Improving a two-helix minibinder against a globin-sensor domain

The target is a globin-sensor domain-containing protein from Thermofilaceae.

Target sequence: MQEEILAEVVREGEVAFRLLGLTSSEVGRLQSLAPSILEREEEIVSSTLEAIKKMPETSSILQDESAELGLRMVLESLLTFLFMGDYGREHAETAFRAGLAFIQLGLSEGILVGSVGHLVGEAARFLDSPTDVPALVKAAYWNLAVVLHAYQHLRMFIIREAAGISGKVLDRLVKLYTAQVLEKMGVKIHS

Starting binder sequence: MKKKELTKKERKEAKKIWKKYIRLIKKLFDGGGGFVEMALLRKEFKKELKEFYKKWDKDNKREK

Modelled complex:
């Protein structure tokens, strides 16, 4: 993995962390809940995995036993990130790798976002107090911000390689032509 | 049963277990480790974490 890519991921994680306002107390609170949540890991992860498997978009992909095992391992990692995470460099780098694993499995960003949401919903049943929910929501959105960056990075890398242009040139083209392209697609800003 | 919060010292110890896990998972991703190796690593992590919390938890009631 290129150090430049990982440095970008870490910076995006830092931006998300500042905006979300996760406190040291909230991080510690999630860590105190981790033993009870991880004791229920099989129940939480299996429920989420079964929900994904029922979708027509995933059925052919997940008929493969290796793909199903891979998805289970990624979901277990995400659950651990939600409760044990410290929001540091190594956490961000590994969450980004979980995003790449989703891409490798052939799963869309939509499935990823839904999967994290499903994990959060299932885990919330085992929280000690409703006052733990804001911390869990912040944890979920921080992890999503980092994990989803994998999809954006892969797209930008493919476009740059196929077009033979630098990332700086691509950024300029995006700024120059976005309104024109959206208009050609029939997209209205108010929609 | 009243919930137990980790002290600052205990949180540092839990963080060491987390750091060990995250570094090992990263190495598996980087080194092309298989899903079986990930499962074994995760089993050891959960065991280590459970043993840590048993020392500092109220009679392991949070595990039930």

No structure or change in binding described here was measured; all were predicted by computation.

1. The first variant carried A39P+L49E, both in the binder's second helix. Once these mutations were made, the binder was predicted to grip the target more loosely than the baseline, the best design so far. In the baseline, binder A39 packed against target M73, and binder L49 against target M84. The variant's modelled pose was too uncertain for its new contacts to be read. Proline tends to break helices and glutamate puts a charge beside a greasy methionine, so either may have contributed. The baseline stayed as it was.

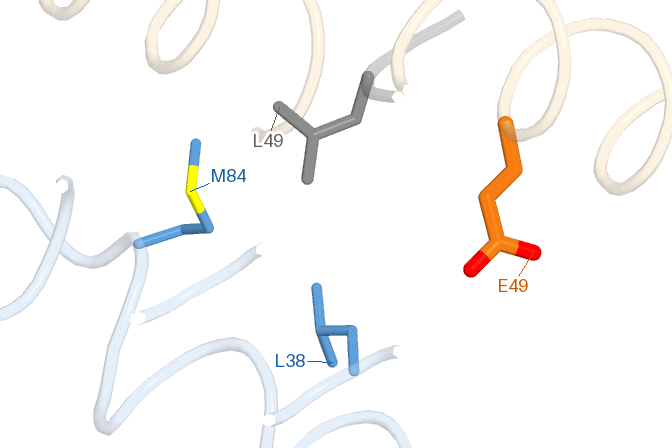
Close-up of L49E laid onto the earlier design's pose, with the old side chain gray, the new one orange, and target residues L38 and M84 blue. In every panel, a dashed line is a polar contact in that particular model; the discussion ignores those that don't recur across predictions.

2. The next variant combined L6E in the binder's N-terminal loop, W18I+K26D in its first helix and F35Y in its second. In silico, its predicted affinity declined relative to the baseline. Binder W18 had covered target T80, F81, M84, G85, D86 and H91, with an H-bond to D86. K26 had formed a salt bridge with target E93, F35 had packed on L69 and G70, and L6 had only grazed Q31 and S32. Again no dependable pose emerged. Isoleucine's smaller surface at 18 is one plausible cause, but the four mutations cannot be separated. None was kept.

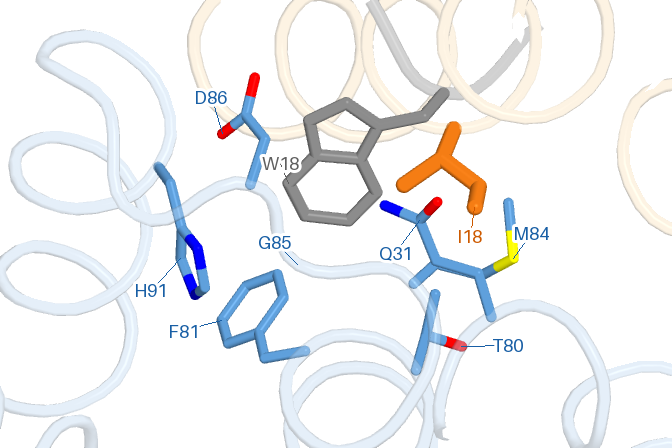
Close-up of W18I laid onto the earlier design's pose, with target residues T80, F81, M84, G85, D86 and H91.

3. This variant joined D30W in the first helix to M38V+K46Y in the second. Once all three were in the sequence, affinity was predicted to be lower. In the baseline, binder D30 formed a salt bridge with target R97, K46 formed one with target E41, and M38 packed on target M73. The variant's pose could not be trusted, so what replaced these contacts is unknown. Two of the mutations removed a charge that faced its opposite, which may have hurt. The baseline was retained.

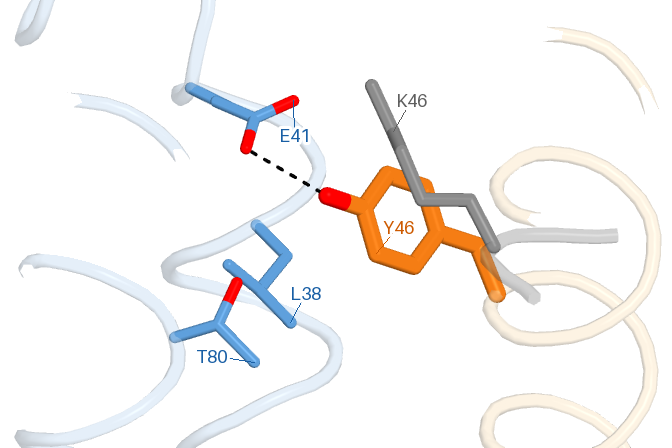
Close-up of K46Y, with target residues L38, E41 and T80.

4. Here K3N in the loop came with E51K+Y53F+R62E in the second helix. Once they were made, the binder was predicted to grip the target about as tightly as the baseline did. Binder Y53 had packed on target P35 and H-bonded to the backbone of Q31. F53 lost that H-bond but packed on Q31, S32 and P35, and this wider packing may have offset the loss. Residue 3 merely shifted a light touch from target D128 to R29, while positions 51 and 62 had no steady contact before or after. With no predicted gain, the baseline was unchanged.

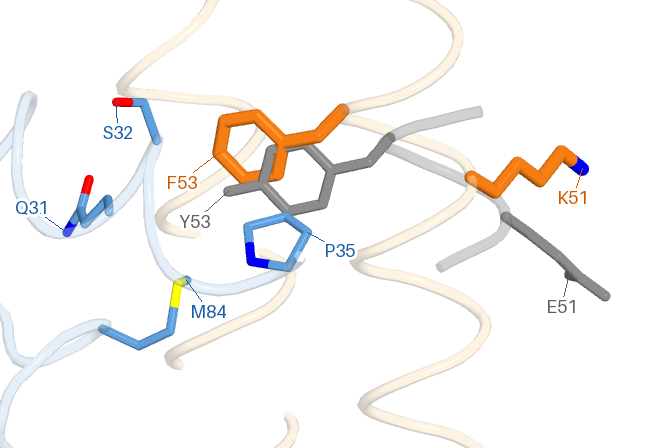
Close-up of Y53F and E51K, with target residues Q31, S32, P35 and M84.

5. The next variant paired L6F in the loop with M38Y in the second helix. In silico, its predicted affinity improved greatly over the baseline. F6 packed firmly on target Q31 and S32, which leucine had only grazed. Y38 kept the packing on target M73 and added both packing and an H-bond to E76. The larger aromatic side chains probably buried more surface, though the pair was never split to show which mattered more. Both mutations were carried forward into a new baseline.

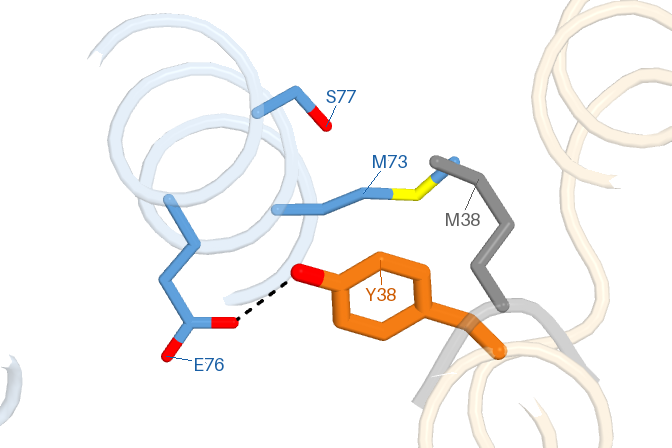
Close-up of M38Y, with target residues M73, E76 and S77.

6. This variant held K3Q in the loop, W18K in the first helix and R42H in the second. Once these were in the sequence, affinity was predicted to be far lower. Binder W18 had packed on target F81, M84, G85, D86 and H91. Binder R42 had formed salt bridges with target E41 and E76 and H-bonded to T80 and the backbone of E76. K3 had made only light contact. The variant yielded no reliable pose. Trading a broad aromatic ring for a charged chain beside F81 and M84 is a likely liability, but R42H may share the blame. The baseline stood.

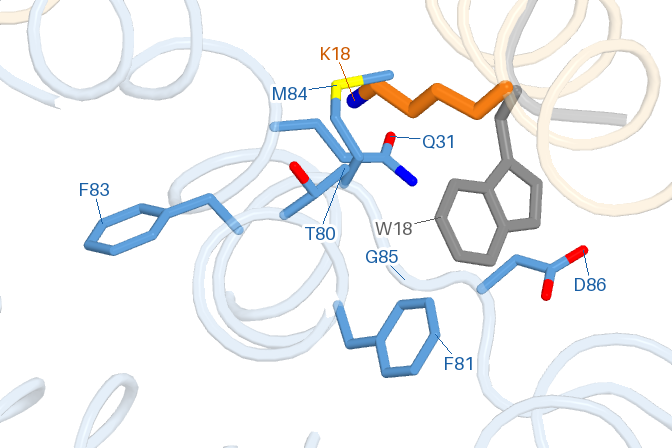
Close-up of W18K laid onto the earlier design's pose, with target residues T80, F81, M84, G85 and D86.

7. E5Q in the loop was combined with R11H+K26Y+D30E in the first helix. Once they were made, the binder was predicted to grip the target more loosely than the baseline did. Q5 kept the H-bond to target S25, and E30 kept the packing and salt bridge with R97. H11 exchanged an H-bond to the backbone of S24 for packing on G28 and an H-bond to Q31. Y26 still packed on target E93, T94 and R97 and gained an H-bond to R97, but lost lysine's salt bridge with E93. That lost charge pair may matter, yet the contacts leave much unexplained. None of the four was kept.

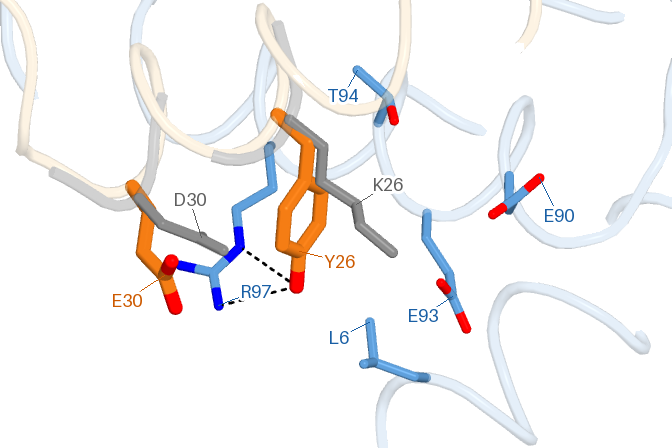
Close-up of K26Y and D30E, with target residues E90, E93, T94 and R97.

8. This variant brought together E5D in the loop, F29W in the first helix and Y38R+L49M in the second. In silico, its predicted affinity declined sharply relative to the baseline. R38 still packed on target M73 but lost tyrosine's packing and H-bond with E76. W29 gave up target M73 and S77 while gaining A98, and M49 gave up A34. D5 swapped an H-bond to S25 for a salt bridge with R29. Reduced packing around M73 and E76 is a reasonable suspect, though no single mutation can be blamed. The baseline was kept.

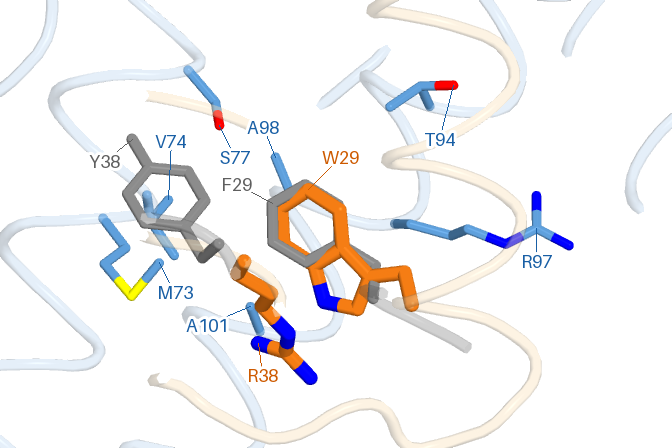
Close-up of F29W and Y38R, with target residues M73, S77, T94, R97 and A98.

9. A14Q+W18F+I22L all fell in the first helix. Once they were in the sequence, affinity was predicted to be far higher. Q14 H-bonded to the backbone of target Q31 and packed on M84, where alanine had made only light contact. F18 lost H91 and the H-bond to D86, but still packed on F81, M84, G85 and D86 and added T80. L22 kept target F81, E90 and T94 and added H91. Glutamine's longer, polar side chain may explain part of the gain, but the three were not tested apart. All were carried forward.

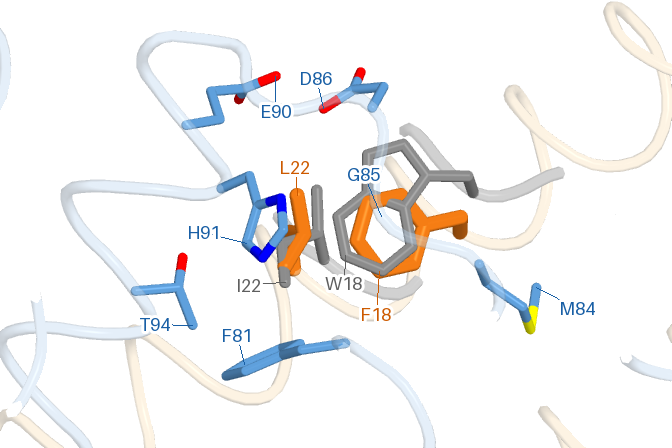
Close-up of W18F and I22L, with target residues F81, M84, G85, D86, E90, H91 and T94.

10. The next variant had K15N+K26I in the first helix and F35W+W56L in the second. Once these were made, the binder was predicted to grip the target more tightly than the baseline did. N15 still packed on target D86, with an H-bond replacing lysine's salt bridge. I26 packed on target R97 just as K26 had, and taking a positive charge away from that arginine may have helped. W35 kept L69 and G70 and exchanged S66 for L105. L56 lost the tryptophan's packing on P35. All four mutations joined the baseline.

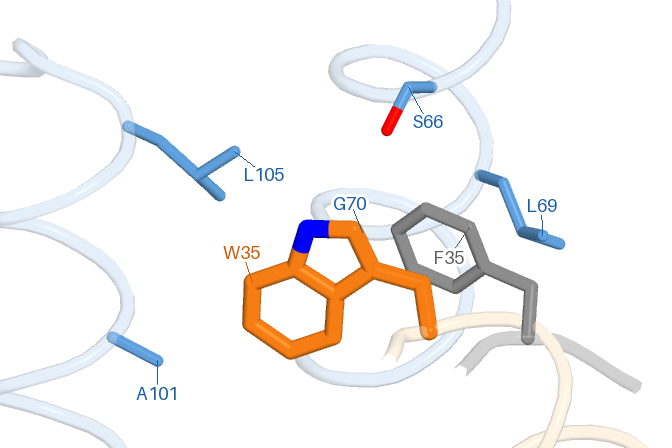
Close-up of F35W, with target residues S66, L69, G70, A101 and L105.

11. R23Q+F29Y in the first helix accompanied K46E in the second. In silico, the variant's predicted affinity was on par with the baseline. Q23 replaced a salt bridge to target E90 with an H-bond and packing. Y29 kept R97 and L100 and added packing and an H-bond to Q104. E46, however, lost the salt bridge with target E41 and sat near two like charges, E41 and E76. The gain at 29 may have balanced that loss. The baseline did not change.

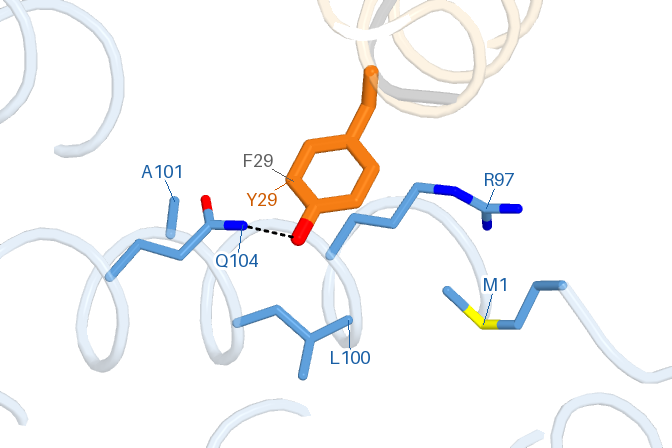
Close-up of F29Y, with target residues R97, L100, A101 and Q104.

12. This variant contained E5L in the loop and R42K+N60F in the second helix. Once they were in the sequence, affinity was predicted to be lower. L5 still packed on target R29 but, being uncharged, lost the salt bridge. K42 kept both salt bridges, to E41 and E76, but not arginine's packing on E76 or its H-bond to T80. Position 60 had no steady contact either way. Fewer polar contacts at 5 and 42 may account for the decline. The baseline was retained.

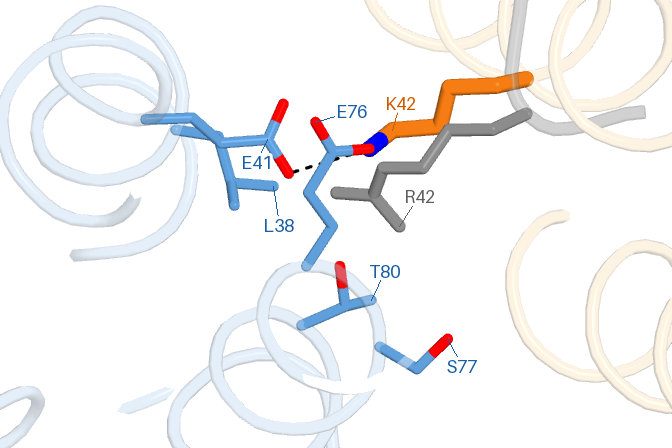
Close-up of R42K, with target residues L38, E41, E76, S77 and T80.

13. K3N+E5L in the loop were tested with Y53F in the second helix. Once they were made, the binder was predicted to grip the target far more loosely than the baseline did. F53 packed on target P35 just as tyrosine had, and N3 only brushed R29 where K3 had brushed D128. L5 again lost the salt bridge with R29. Elsewhere, N15 let go of target D86 and H-bonded to Q31. These changes look too small to explain so large a drop. The baseline stood.

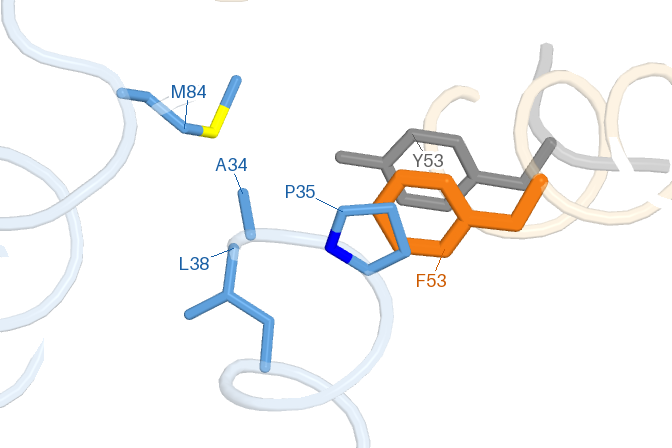
Close-up of Y53F, with target residues A34, P35, L38 and M84.

14. E5L reappeared here with L22I in the first helix and Y38F+R42K in the second. In silico, the variant's predicted affinity was on par with the baseline. F38 held target M73 as Y38 had, probably because the aromatic ring was preserved. I22 lost F81 but kept E90, H91 and T94. L5 and K42 showed the same losses as in the earlier variant that held both, so that pair does not always bring a predicted decline. None of the four was adopted.

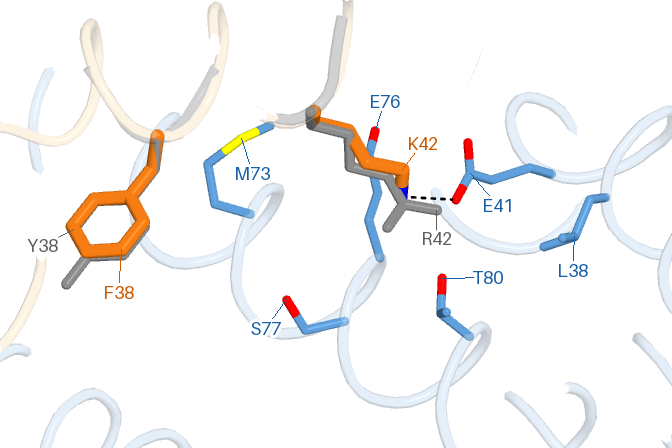
Close-up of R42K and Y38F, with target residues E41, M73, E76, S77 and T80.

15. R11A+F18D in the first helix were joined by V36I+F45I in the second. Once they were in the sequence, affinity was predicted to be far lower, and the modelled pose shifted. D18 H-bonded to target Q31 and the backbone of G85, but lost the packing on T80 and F81. A11 lost G28, I45 lost T80 and M84, and F6 lost its hold on Q31, S32 and P35. A charge in place of an aromatic ring at 18 suits this greasy patch poorly, though the other mutations may have contributed. The baseline was unchanged.

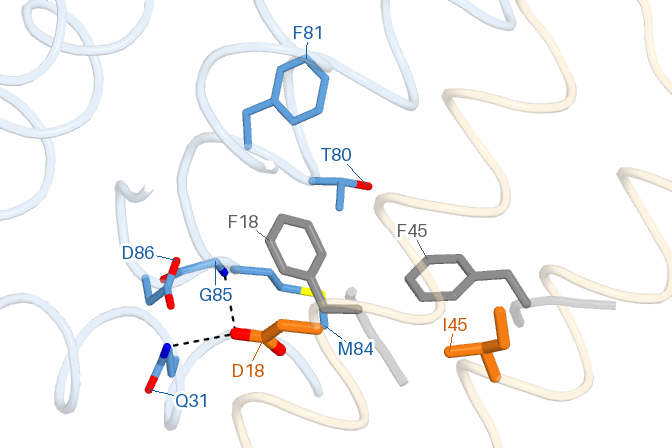
Close-up of F18D and F45I, with target residues Q31, T80, F81, M84, G85 and D86.

16. F6N in the loop came with Y21L+I26R in the first helix and V36T in the second. Once these were made, the binder was predicted to grip the target more loosely than the baseline did. N6 gained H-bonds to target Q31 and the backbone of G28, but lost the packing on Q31 and P35. L21 traded an H-bond to S77 for packing on T80. R26 gained a salt bridge with E90 while still lying against R97. The new polar contacts may not have repaid the aromatic packing lost at 6. All four were dropped.

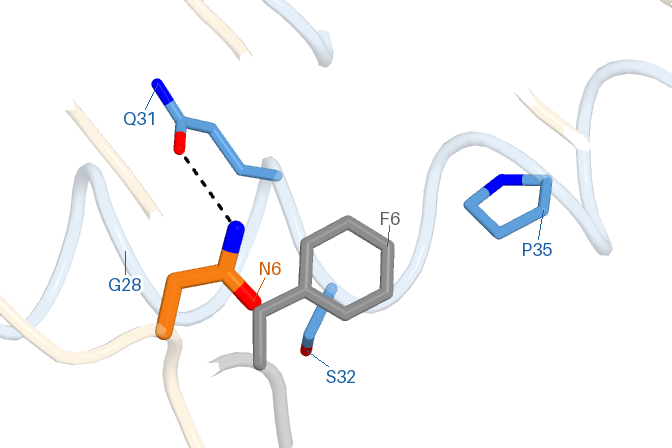
Close-up of F6N, with target residues G28, Q31, S32 and P35.

17. This variant carried K2H+F6R in the loop and R42L+L49W in the second helix. In silico, its predicted affinity declined sharply relative to the baseline. R6 kept only an H-bond to target Q31. L42 lost both salt bridges and the H-bond to T80, since leucine has no charge to offer E41 and E76. W49 gained Q31 and P35 and kept M84, but Q14 lost its contacts with Q31 and M84. Position 2 touched nothing steadily. The baseline was kept.

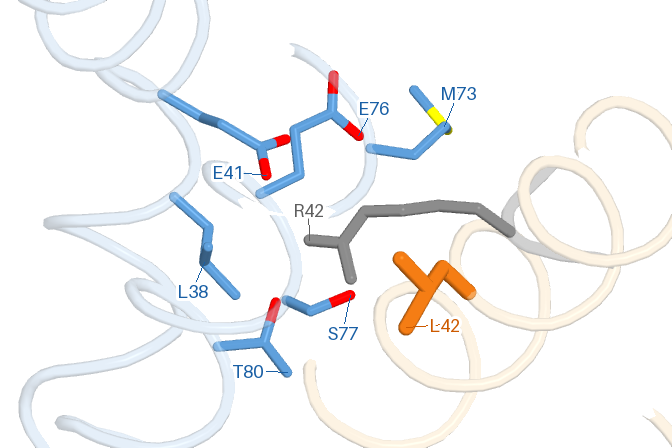
Close-up of R42L, with target residues L38, E41, M73, E76, S77 and T80.

18. R11K+L22Y in the first helix were paired with V36L+L49Y in the second. Once they were in the sequence, affinity was predicted to be far lower. Y22 gained an H-bond to the backbone of target M84 but lost T94. Y49 left M84 for A34, P35 and L38, and H-bonded to the backbone of Q31. K11 barely reached G28, and K19 lost its salt bridge with D86. The bulkier rings at 22 and 49 may have disturbed the neighboring packing. The baseline remained in place.

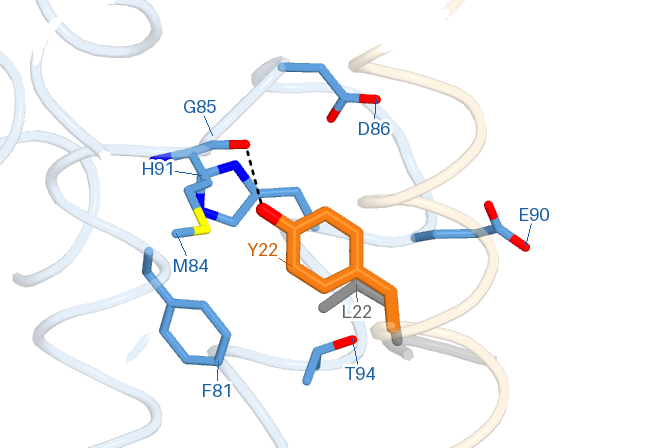
Close-up of L22Y, with target residues F81, M84, E90, H91 and T94.

The best design overall was therefore the tenth variant, which carried L6F+A14Q+K15N+W18F+I22L+K26I+F35W+M38Y+W56L. It was predicted to bind far more tightly than the starting design.

Final binder sequence: MKKKEFTKKERKEQNKIFKKYLRLIIKLFDGGGGWVEYALLRKEFKKELKEFYKKLDKDNKREK

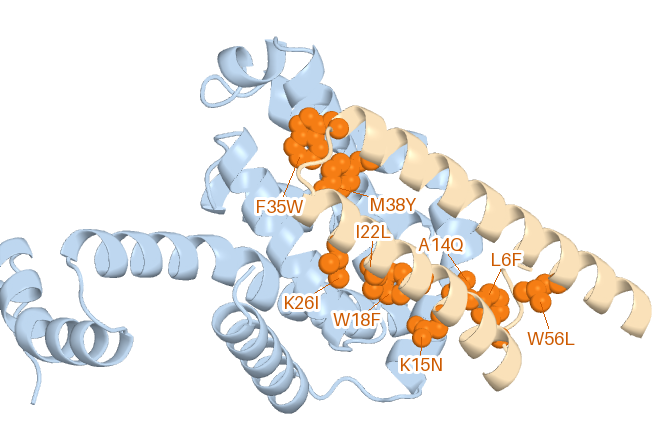
The whole final complex, with the target pale blue, the binder pale orange, and side chains that differ from the start shown as orange spheres.

What this target wants from a binder, as far as the predictions go, is a greasy core with charges placed around it. Position 18 favored an aromatic residue against target T80, F81, M84 and G85; isoleucine, lysine and aspartate there all came in variants predicted to be weaker. Position 6 favored phenylalanine over Q31, S32 and P35, and position 38 an aromatic ring on M73. Leucine served well at 22, with isoleucine apparently tolerated, and at 49 no replacement for leucine was predicted to help. Tryptophan at 35 and glutamine at 14 arrived with predicted gains, but always in company.

Around that core, position 42 favored a positive charge facing E41 and E76. Arginine looked safest, and lysine gave mixed results. An acid at 30 suited R97, while a nonpolar residue at 26 seemed preferable to another positive charge beside that arginine. The salt bridge from 46 to E41 looked less essential, since K46E appeared in a variant predicted to hold its affinity.

The predictions favor avoiding charge at 6 and 18, proline at 39, and bulky rings at 49. Because mutations were always tested in groups, each of these lessons is a lead to test singly, not a settled rule.